The binder covers a largely helical surface on a Phytophthora protein, Regulator of microtubule dynamics protein 1, whose modelled sequence may be just one domain. Aromatic and aliphatic side chains mingle there with lysine and arginine, and a 93-residue minibinder lies across them. Nothing here rests on measured affinity: the structures and outcomes are all computed predictions.

Target sequence: MVSAEALQVDELNNDITFDRRELLNKLKEMHAAHPEDIGVIWRLTRACYDVSNLKATSDNEKKNLIYDAHDIIKKALDLTQDNAEVHNW

Starting binder: MSSLSPLAPISFAEVDAAGERYQNSDPEEKLEIAQEFFERLEGYRNPAGAFMLFIEFQAKIEMAEEDGDPLSEEEEEALRRLARRFPRRIRRQ

This is the structural model for those sequences.
Amino acid sequence: MVSAEALQVDELNNDITFDRRELLNKLKEMHAAHPEDIGVIWRLTRACYDVSNLKATSDNEKKNLIYDAHDIIKKALDLTQDNAEVHNW
Amino acid sequence: MSSLSPLAPISFAEVDAAGERYQNSDPEEKLEIAQEFFERLEGYRNPAGAFMLFIEFQAKIEMAEEDGDPLSEEEEEALRRLARRFPRRIRRQ
Repeated sequence: MVSAEALQVDELNNDITFDRRELLNKLKEMHAAHPEDIGVIWRLTRACYDVSNLKATSDNEKKNLIYDAHDIIKKALDLTQDNAEVHNW
Repeated sequence: MSSLSPLAPISFAEVDAAGERYQNSDPEEKLEIAQEFFERLEGYRNPAGAFMLFIEFQAKIEMAEEDGDPLSEEEEEALRRLARRFPRRIRRQ
């Protein structure tokens, strides 16, 4: 993952006034461009979790967001499980 | 020794097993299972991996709540407090 984009995302994440749904959409775009990037994947799952906890988010949307994050993680694990050492340091 | 943080990194197979235990337990045990799992994650040194495991367990909680008896509002709030504590510890810089 390009560190400049990661820094921008983390700045937006720390900005409590930035719309969590817009952050989620930005990370979806980043993930589509870099589907195997673990840095993008875990930040995307963080964004899914944050949107799922918004008061305006329906129970159905919360479920779908958590399941979407689950699918992303499963695909990433299939690609990186053989490289478990990458995050086991 | 085996149930605490000294274990090797948590596998996703362990998340699946914890999810099955969670689903098959009464509400009091559900909270205990979740607490034990989140405490293991707090000792995890890889924040990206830890957060992904955290989300996977949240997915197990969502599945269990759909298929089984729902937790009370008080029990859901207790889970929420546990879950919110974890992201604060691994917050980026």

At the start, binder helix 3 supplies most of the contacts, running from target W42 and Y49 past I73 and H70 to I66, Y67 and K63. Binder F12, on helix 1, meets target I73 and L77. Every replacement is in the binder, and each trial is compared with the running best, initially this starting design.

## Trial 1

Together, F54W, I55V and E62A are predicted to diminish binding. In the starting design, binder F54 rests on target Y49, I55 on Y49, A69 and I73, and E62 on I66 and Y67. The variant has no reliable placement, so its contacts are unknown and no single replacement can be blamed. The starting design remains the running best.

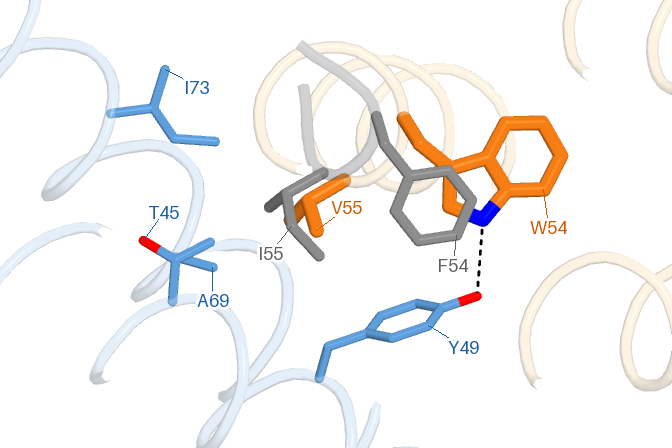
Binder I55V and F54W near target T45, Y49, A69 and I73, with old side chains gray, new ones orange and target residues blue. Dashes in these pictures mark polar contacts in a single prediction; the discussion ignores those that don't recur across predictions.

## Trial 2

With A8G, E56L and E62Y, the modelled interface improves greatly. Binder L56 gives up the glutamate's hydrogen bond to target H70 but still packs against H70 and I73, plausibly a better setting for a nonpolar group. Binder Y62 keeps target I66 and Y67 and adds K62 and K63, whose long carbon chains can lie against a ring. Loop position 8 makes no lasting contact in either form.

The binder shifts, bringing its P6 and L7 onto target L77, and P6 onto I38. Binder F12 leaves target I73, and E66 loses its salt bridge to target K63. The credit cannot be divided, and all three replacements are carried forward.

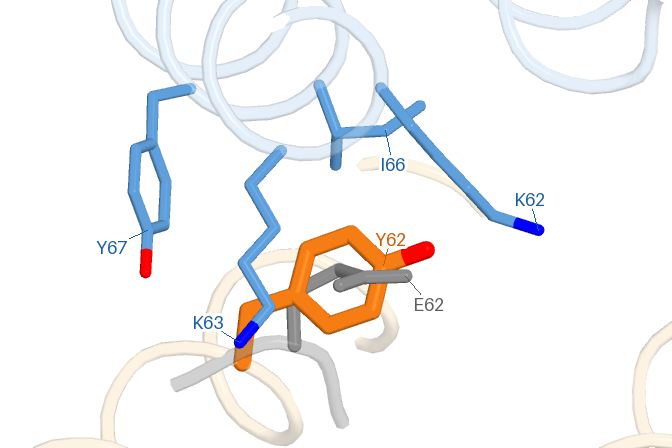
Binder E62Y with target K62, K63, I66 and Y67.

## Trial 3

The calculation strongly disfavors M52E with I55G. Binder M52 had packed on target W42 and I73, and I55 on Y49, I66, A69 and I73; the variant finds no dependable pose. A charge among nonpolar neighbors could be costly, as could glycine, which removes packing and tends to loosen a helix. Neither is kept.

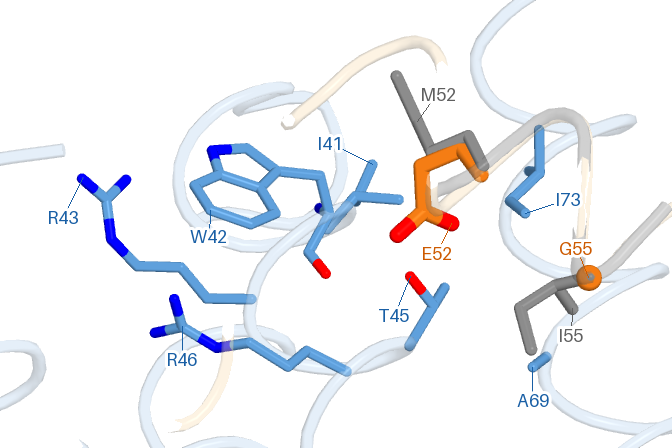
Binder M52E and I55G, overlaid on the earlier design's pose, with target I41, W42, R43, T45, R46, A69 and I73.

## Trial 4

F12H, F51Y and L56M are expected to hurt considerably. In the running best, binder F12 covers target K74 and L77, F51 covers T45, R46 and Y49, and L56 covers H70 and I73. Both aromatic replacements add polarity to these patches, while methionine adds flexibility. With no trustworthy pose, the cause stays unresolved, and the set is dropped.

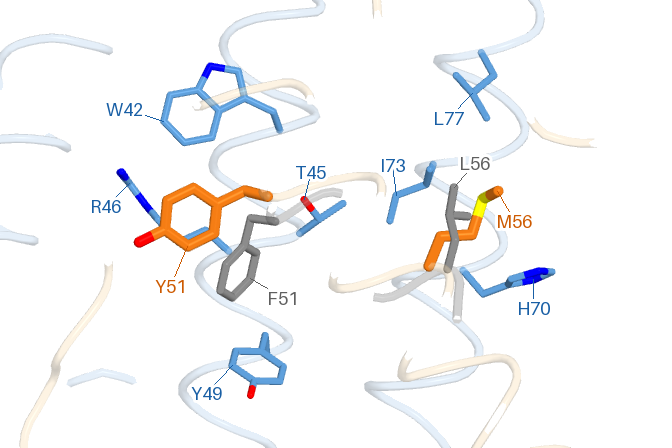
Binder F51Y and L56M among target W42, T45, R46, Y49, H70, I73 and L77.

## Trial 5

Pairing L56M with A59L is computed to be highly unfavorable. Binder L56 and A59, a helical turn apart, both touch target H70, with L56 also on I73. The variant cannot be placed with confidence. Leucine may crowd a space that suits alanine, though L56M, shared with trial 4, is also a suspect. Both are discarded.

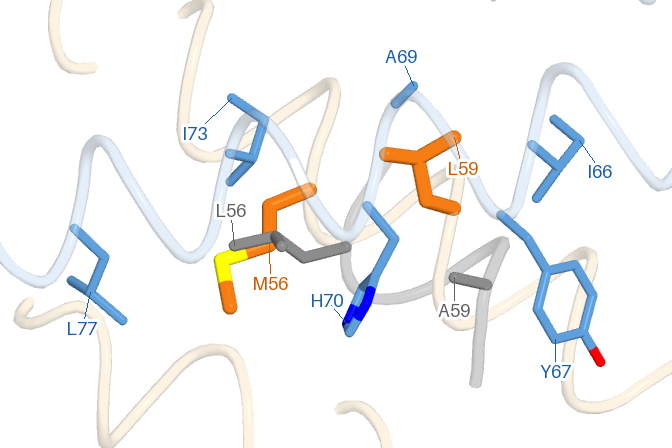
Binder A59L and L56M beside target I66, Y67, A69, H70, I73 and L77.

## Trial 6

The modelled interface deteriorates sharply with A48D and E66M. Binder A48 had sat against target W42, while E66 had packed on and hydrogen-bonded to target Y67. No convincing pose remains. Aspartate would put a charge against the tryptophan, and methionine is a poor hydrogen-bond partner, so either could be responsible. The running best stands.

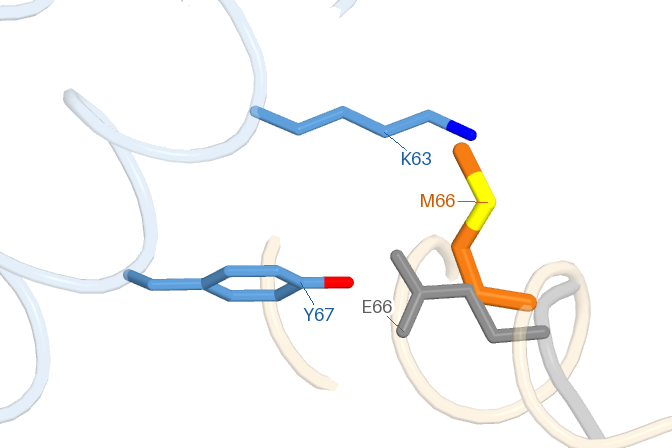
Binder E66M, superimposed on the earlier design's pose, with target K63 and Y67.

## Trial 7

M63R and P87L are predicted to boost binding. Binder R63 packs on target Y67 as the methionine did, and L87 inherits the proline's contact with target Y49. Arginine can lie favorably against an aromatic ring, and leucine may steady helix 4, but the unchanged partners leave the gain largely unexplained. As the binder shifts, its M52 reaches target W89 and its P6 leaves I38. Both replacements join the running best.

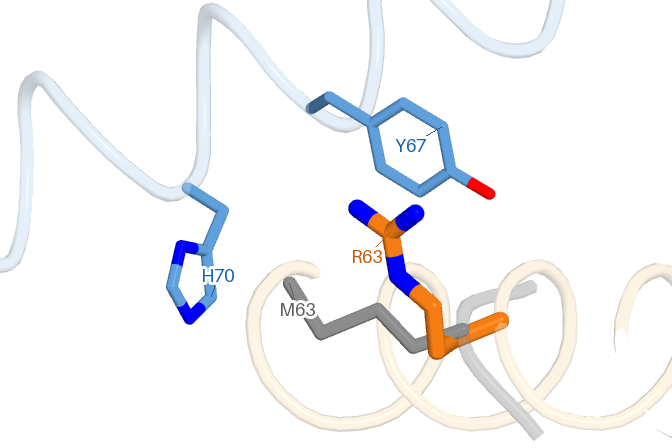
Binder M63R next to target Y67 and H70.

## Trial 8

M52G with R63E is heavily disfavored by the calculation. Binder M52 had spanned target W42, I73 and W89, whereas glycine only grazes I73. Binder E63 likewise retains just a faint touch on target Y67. The pose moves and binder A59 meets Y67, apparently too little to offset the packing lost at both sites. The pair is set aside.

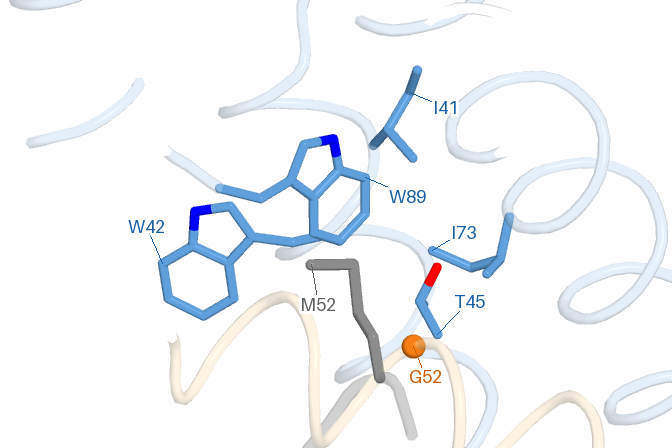
Binder M52G with target I41, W42, T45, I73 and W89.

## Trial 9

A large drop in binding is predicted for M52A and L56Q. Binder M52, on target W42, I73 and W89, and L56, on H70, I73 and K74, had jointly covered I73. Shortening one and making the other polar probably weakens that nonpolar cover, although the variant yields no reliable pose to inspect. Neither goes forward.

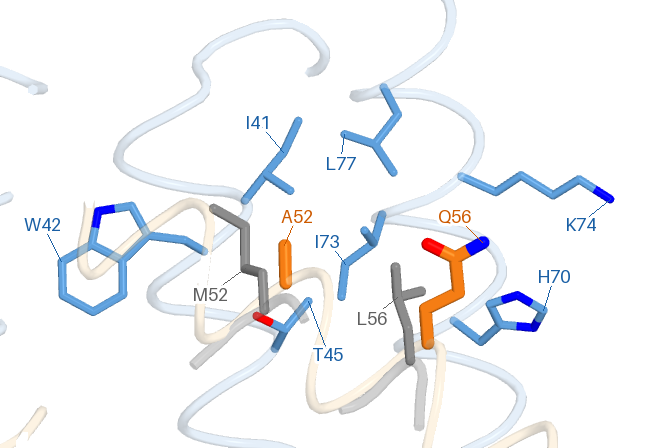
Binder M52A and L56Q amid target I41, W42, T45, H70, I73, K74 and L77.

## Trial 10

S2N and E66Q are computed to be about neutral. Binder position 2, in a loop, has no stable target contact before or after. Binder Q66 preserves both the packing and the hydrogen bond with target Y67, suggesting that a negative charge is dispensable here. The pose shifts and binder M52 loses target W89. The running best is unchanged.

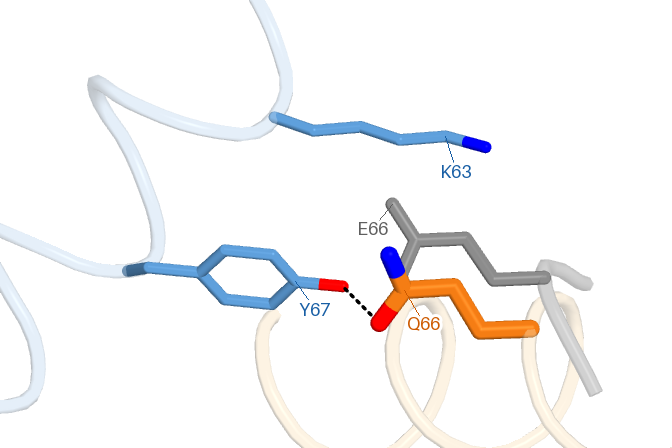
Binder E66Q beside target K63 and Y67.

## Trial 11

The calculation favors I55V with L82M. Binder I55 had touched target Y49, A69 and I73; the smaller valine keeps Y49 and trades the others for T45 and I66, perhaps seating helix 3 more comfortably. Binder position 82, on helix 4, has no persistent target contact, so any effect there is presumably indirect. Binder P6 regains target I38, and M52 loses W89.

Both replacements are carried forward. I55V also appeared in trial 1, with other partners and in an earlier design, which shows why a group's outcome cannot be assigned to each member.

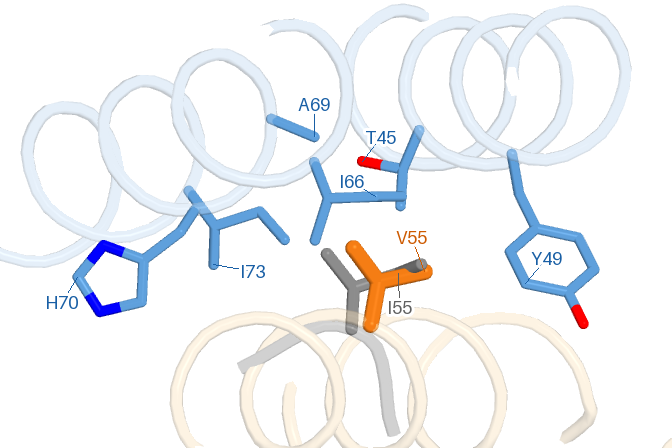
Binder I55V among target T45, Y49, I66, A69, H70 and I73.

## Trial 12

F38Q and F54L are predicted to diminish binding markedly. Binder F54 had packed on target Y49, a contact that leucine fails to hold. Position 38 has no steady target contact, but glutamine could disturb the binder's own packing around helix 2. Binder P6 and L7 lose their target contacts. Although binder M52 gains target T45 and W89, and binder E76 forms a salt bridge with target K62, the variant is not retained.

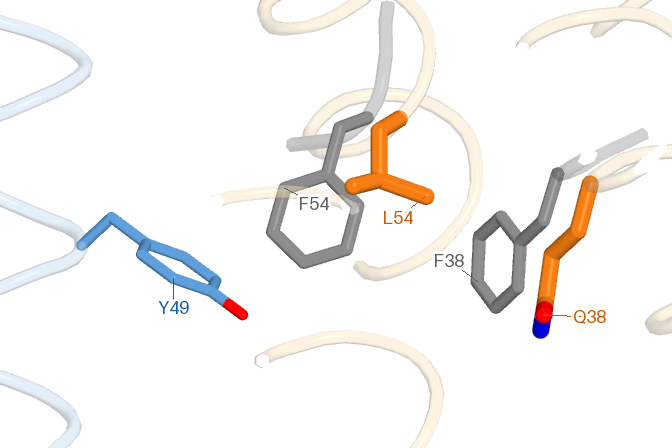
Binder F54L and F38Q, with target Y49.

## Trial 13

F51A with R63A is expected to hurt. The ring of binder F51 had covered target T45, R46 and Y49, while alanine merely brushes W42 and T45. Binder position 63 exchanges packing on target Y67 for a backbone hydrogen bond to it. The pose survives, but lost side-chain surface is a likely cost, and the running best stays.

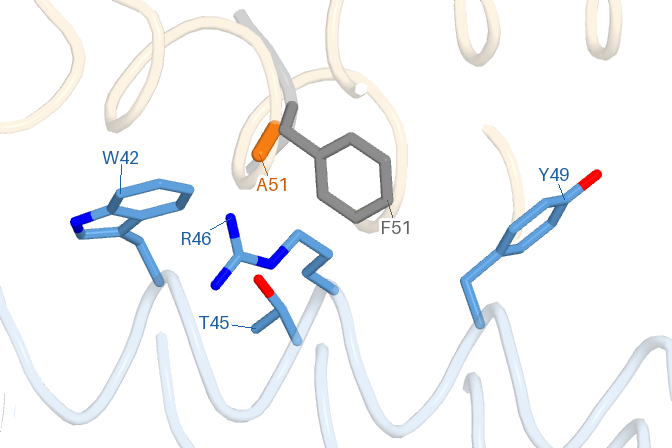
Binder F51A facing target W42, T45, R46 and Y49.

## Trial 14

Combining F51A with M52A makes the modelled interface deteriorate severely. Binder F51 had rested on target T45, R46 and Y49, and M52 on I38, W42 and I73. Unlike the variant in trial 13, this one has no credible pose, suggesting that the interface cannot spare these adjacent side chains together. It is dropped.

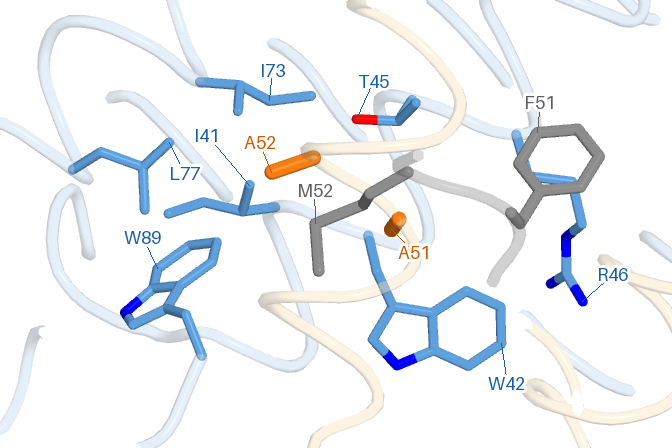
Binder M52A and F51A with target I41, W42, T45, R46, I73, L77 and W89.

## Trial 15

G49A, F51A and M52A are computed to be very unfavorable. Binder G49 has no regular target contact. Alanine usually stabilizes a helix relative to glycine, but here it does not make up for trimming the side chains that covered target W42, Y49 and their neighbors. Placement is again uncertain, and none of the three is kept.

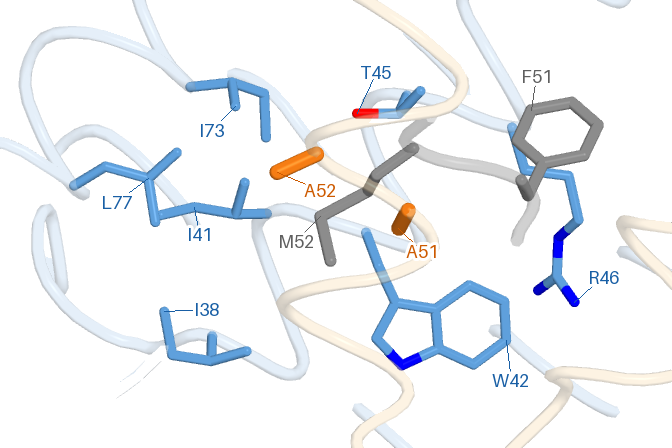
Binder M52A and F51A near target I38, I41, W42, T45, R46, I73 and L77.

## Trial 16

The calculation weighs heavily against M52A with R89M. Binder A52 still touches target I73 but no longer reaches I38 or W42, while position 89 has no steady contact either way. The binder shifts: its V55 trades target I66 for I73, A59 meets Y67, A83 settles on Y49, and P6 loses I38 and L77. Losing methionine's reach is the likelier cause, though R89M may contribute. The running best holds.

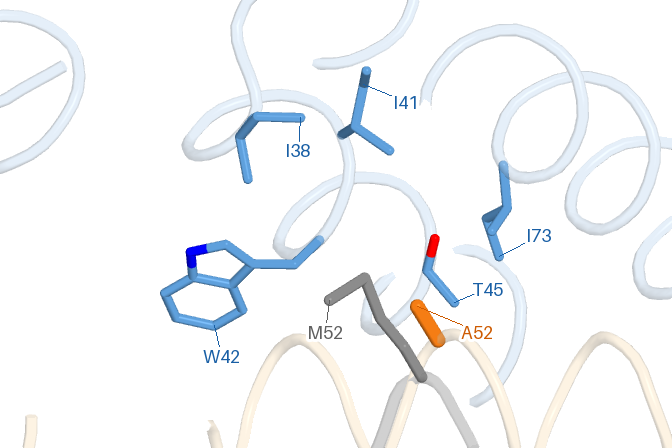
Binder M52A with target I38, I41, W42, T45 and I73.

## Trial 17

Predicted binding diminishes with F54W and A83G. Despite its larger ring, binder W54 only skims target Y49, where phenylalanine had packed; position 83 barely reaches Y49 in either form. Binder V55 and Q58 leave target I66, for I73 and a hydrogen bond to Y49 respectively. Binder P6 loses target L77, and L7 gains W89. Tryptophan may fit poorly, or glycine may loosen helix 4. Neither is adopted.

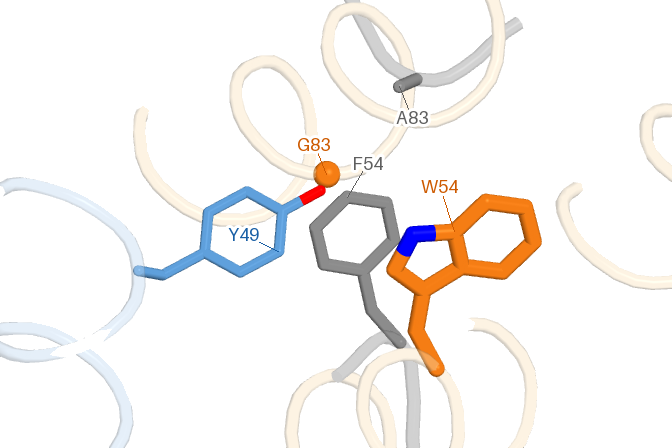
Binder F54W and A83G around target Y49.

## Trial 18

F12W and F54M are expected to hurt substantially. Binder W12 retains target H70, K74 and L77, and M54 still packs on target Y49. Elsewhere, binder V55 exchanges target T45 for I73. These similar contacts do not explain so large a loss, and the running best keeps both phenylalanines.

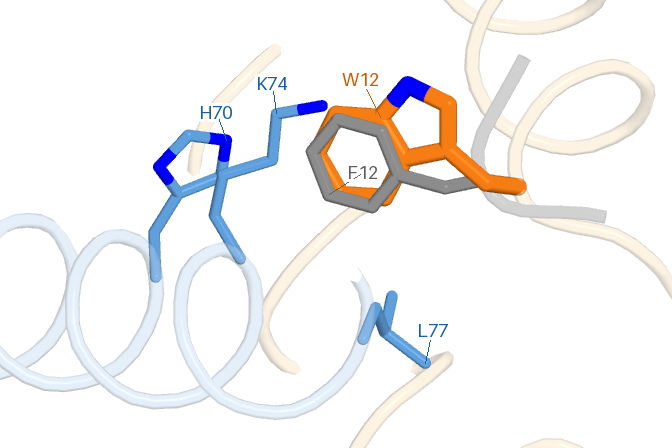
Binder F12W against target H70, K74 and L77.

## Trial 19

With Y22F, F51A and F86I, the modelled interface deteriorates greatly. Binder A51 only grazes target T45, abandoning R46 and Y49, and binder Y62 loses target K62. Binder positions 22 and 86 make no lasting target contact before or after. The loss exceeds that in trial 13, which also had F51A, so altered packing within the binder may add to it. The set is discarded.

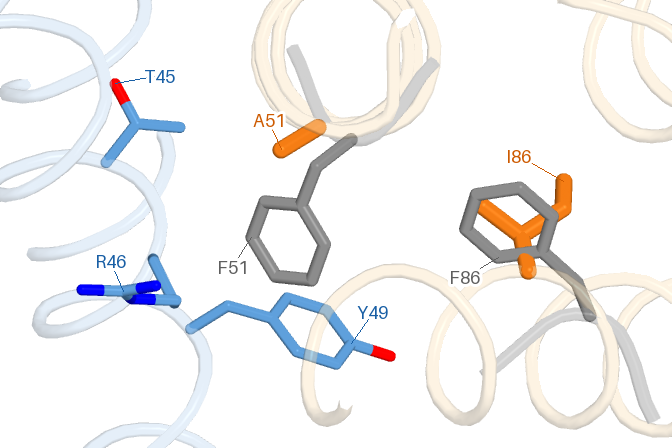
Binder F51A and F86I, with target T45, R46 and Y49.

## The final design

The best design overall comes from trial 11 and carries A8G, I55V, E56L, E62Y, M63R, L82M and P87L. It is strongly favored over the start, and its interface is predicted with confidence.

Final binder: MSSLSPLGPISFAEVDAAGERYQNSDPEEKLEIAQEFFERLEGYRNPAGAFMLFVLFQAKIYRAEEDGDPLSEEEEEALRRMARRFLRRIRRQ

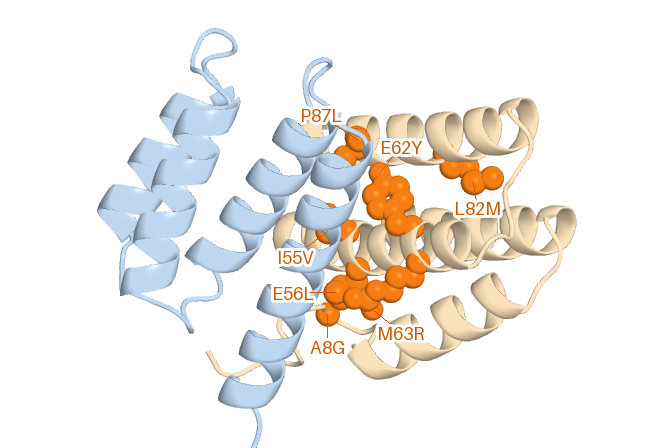
The whole final complex, with the target pale blue, the binder pale orange and side chains that differ from the start as orange spheres.

## What this target wants

The predictions favor a close-fitting, mostly nonpolar face on binder helix 3, though every replacement was tested in company, so individual preferences are inferences. At its center are a long hydrophobic side chain, M52, across target I38, W42 and I73, and aromatic F51 and F54 around target Y49. Compact V55 and nonpolar L56 continue the surface toward target I66, H70 and I73, with small alanines at binder 48 and 59 against target W42 and H70.

Toward target K62, K63 and Y67, the favored binder residues are aromatic Y62, long R63 and a hydrogen-bonding glutamate or glutamine at 66. Binder E65 adds a salt bridge to target K63. At the edges, binder P6, L7 and F12 cover target L77, and L87 meets target Y49.

The predictions argue against shrinking binder 51 or 52, placing glycine at 55, or introducing charged or polar groups at 48, 52 or 56. Extra bulk at 12, 54 or 59 appears only in disfavored variants, and new polar contacts do not appear to repay lost packing.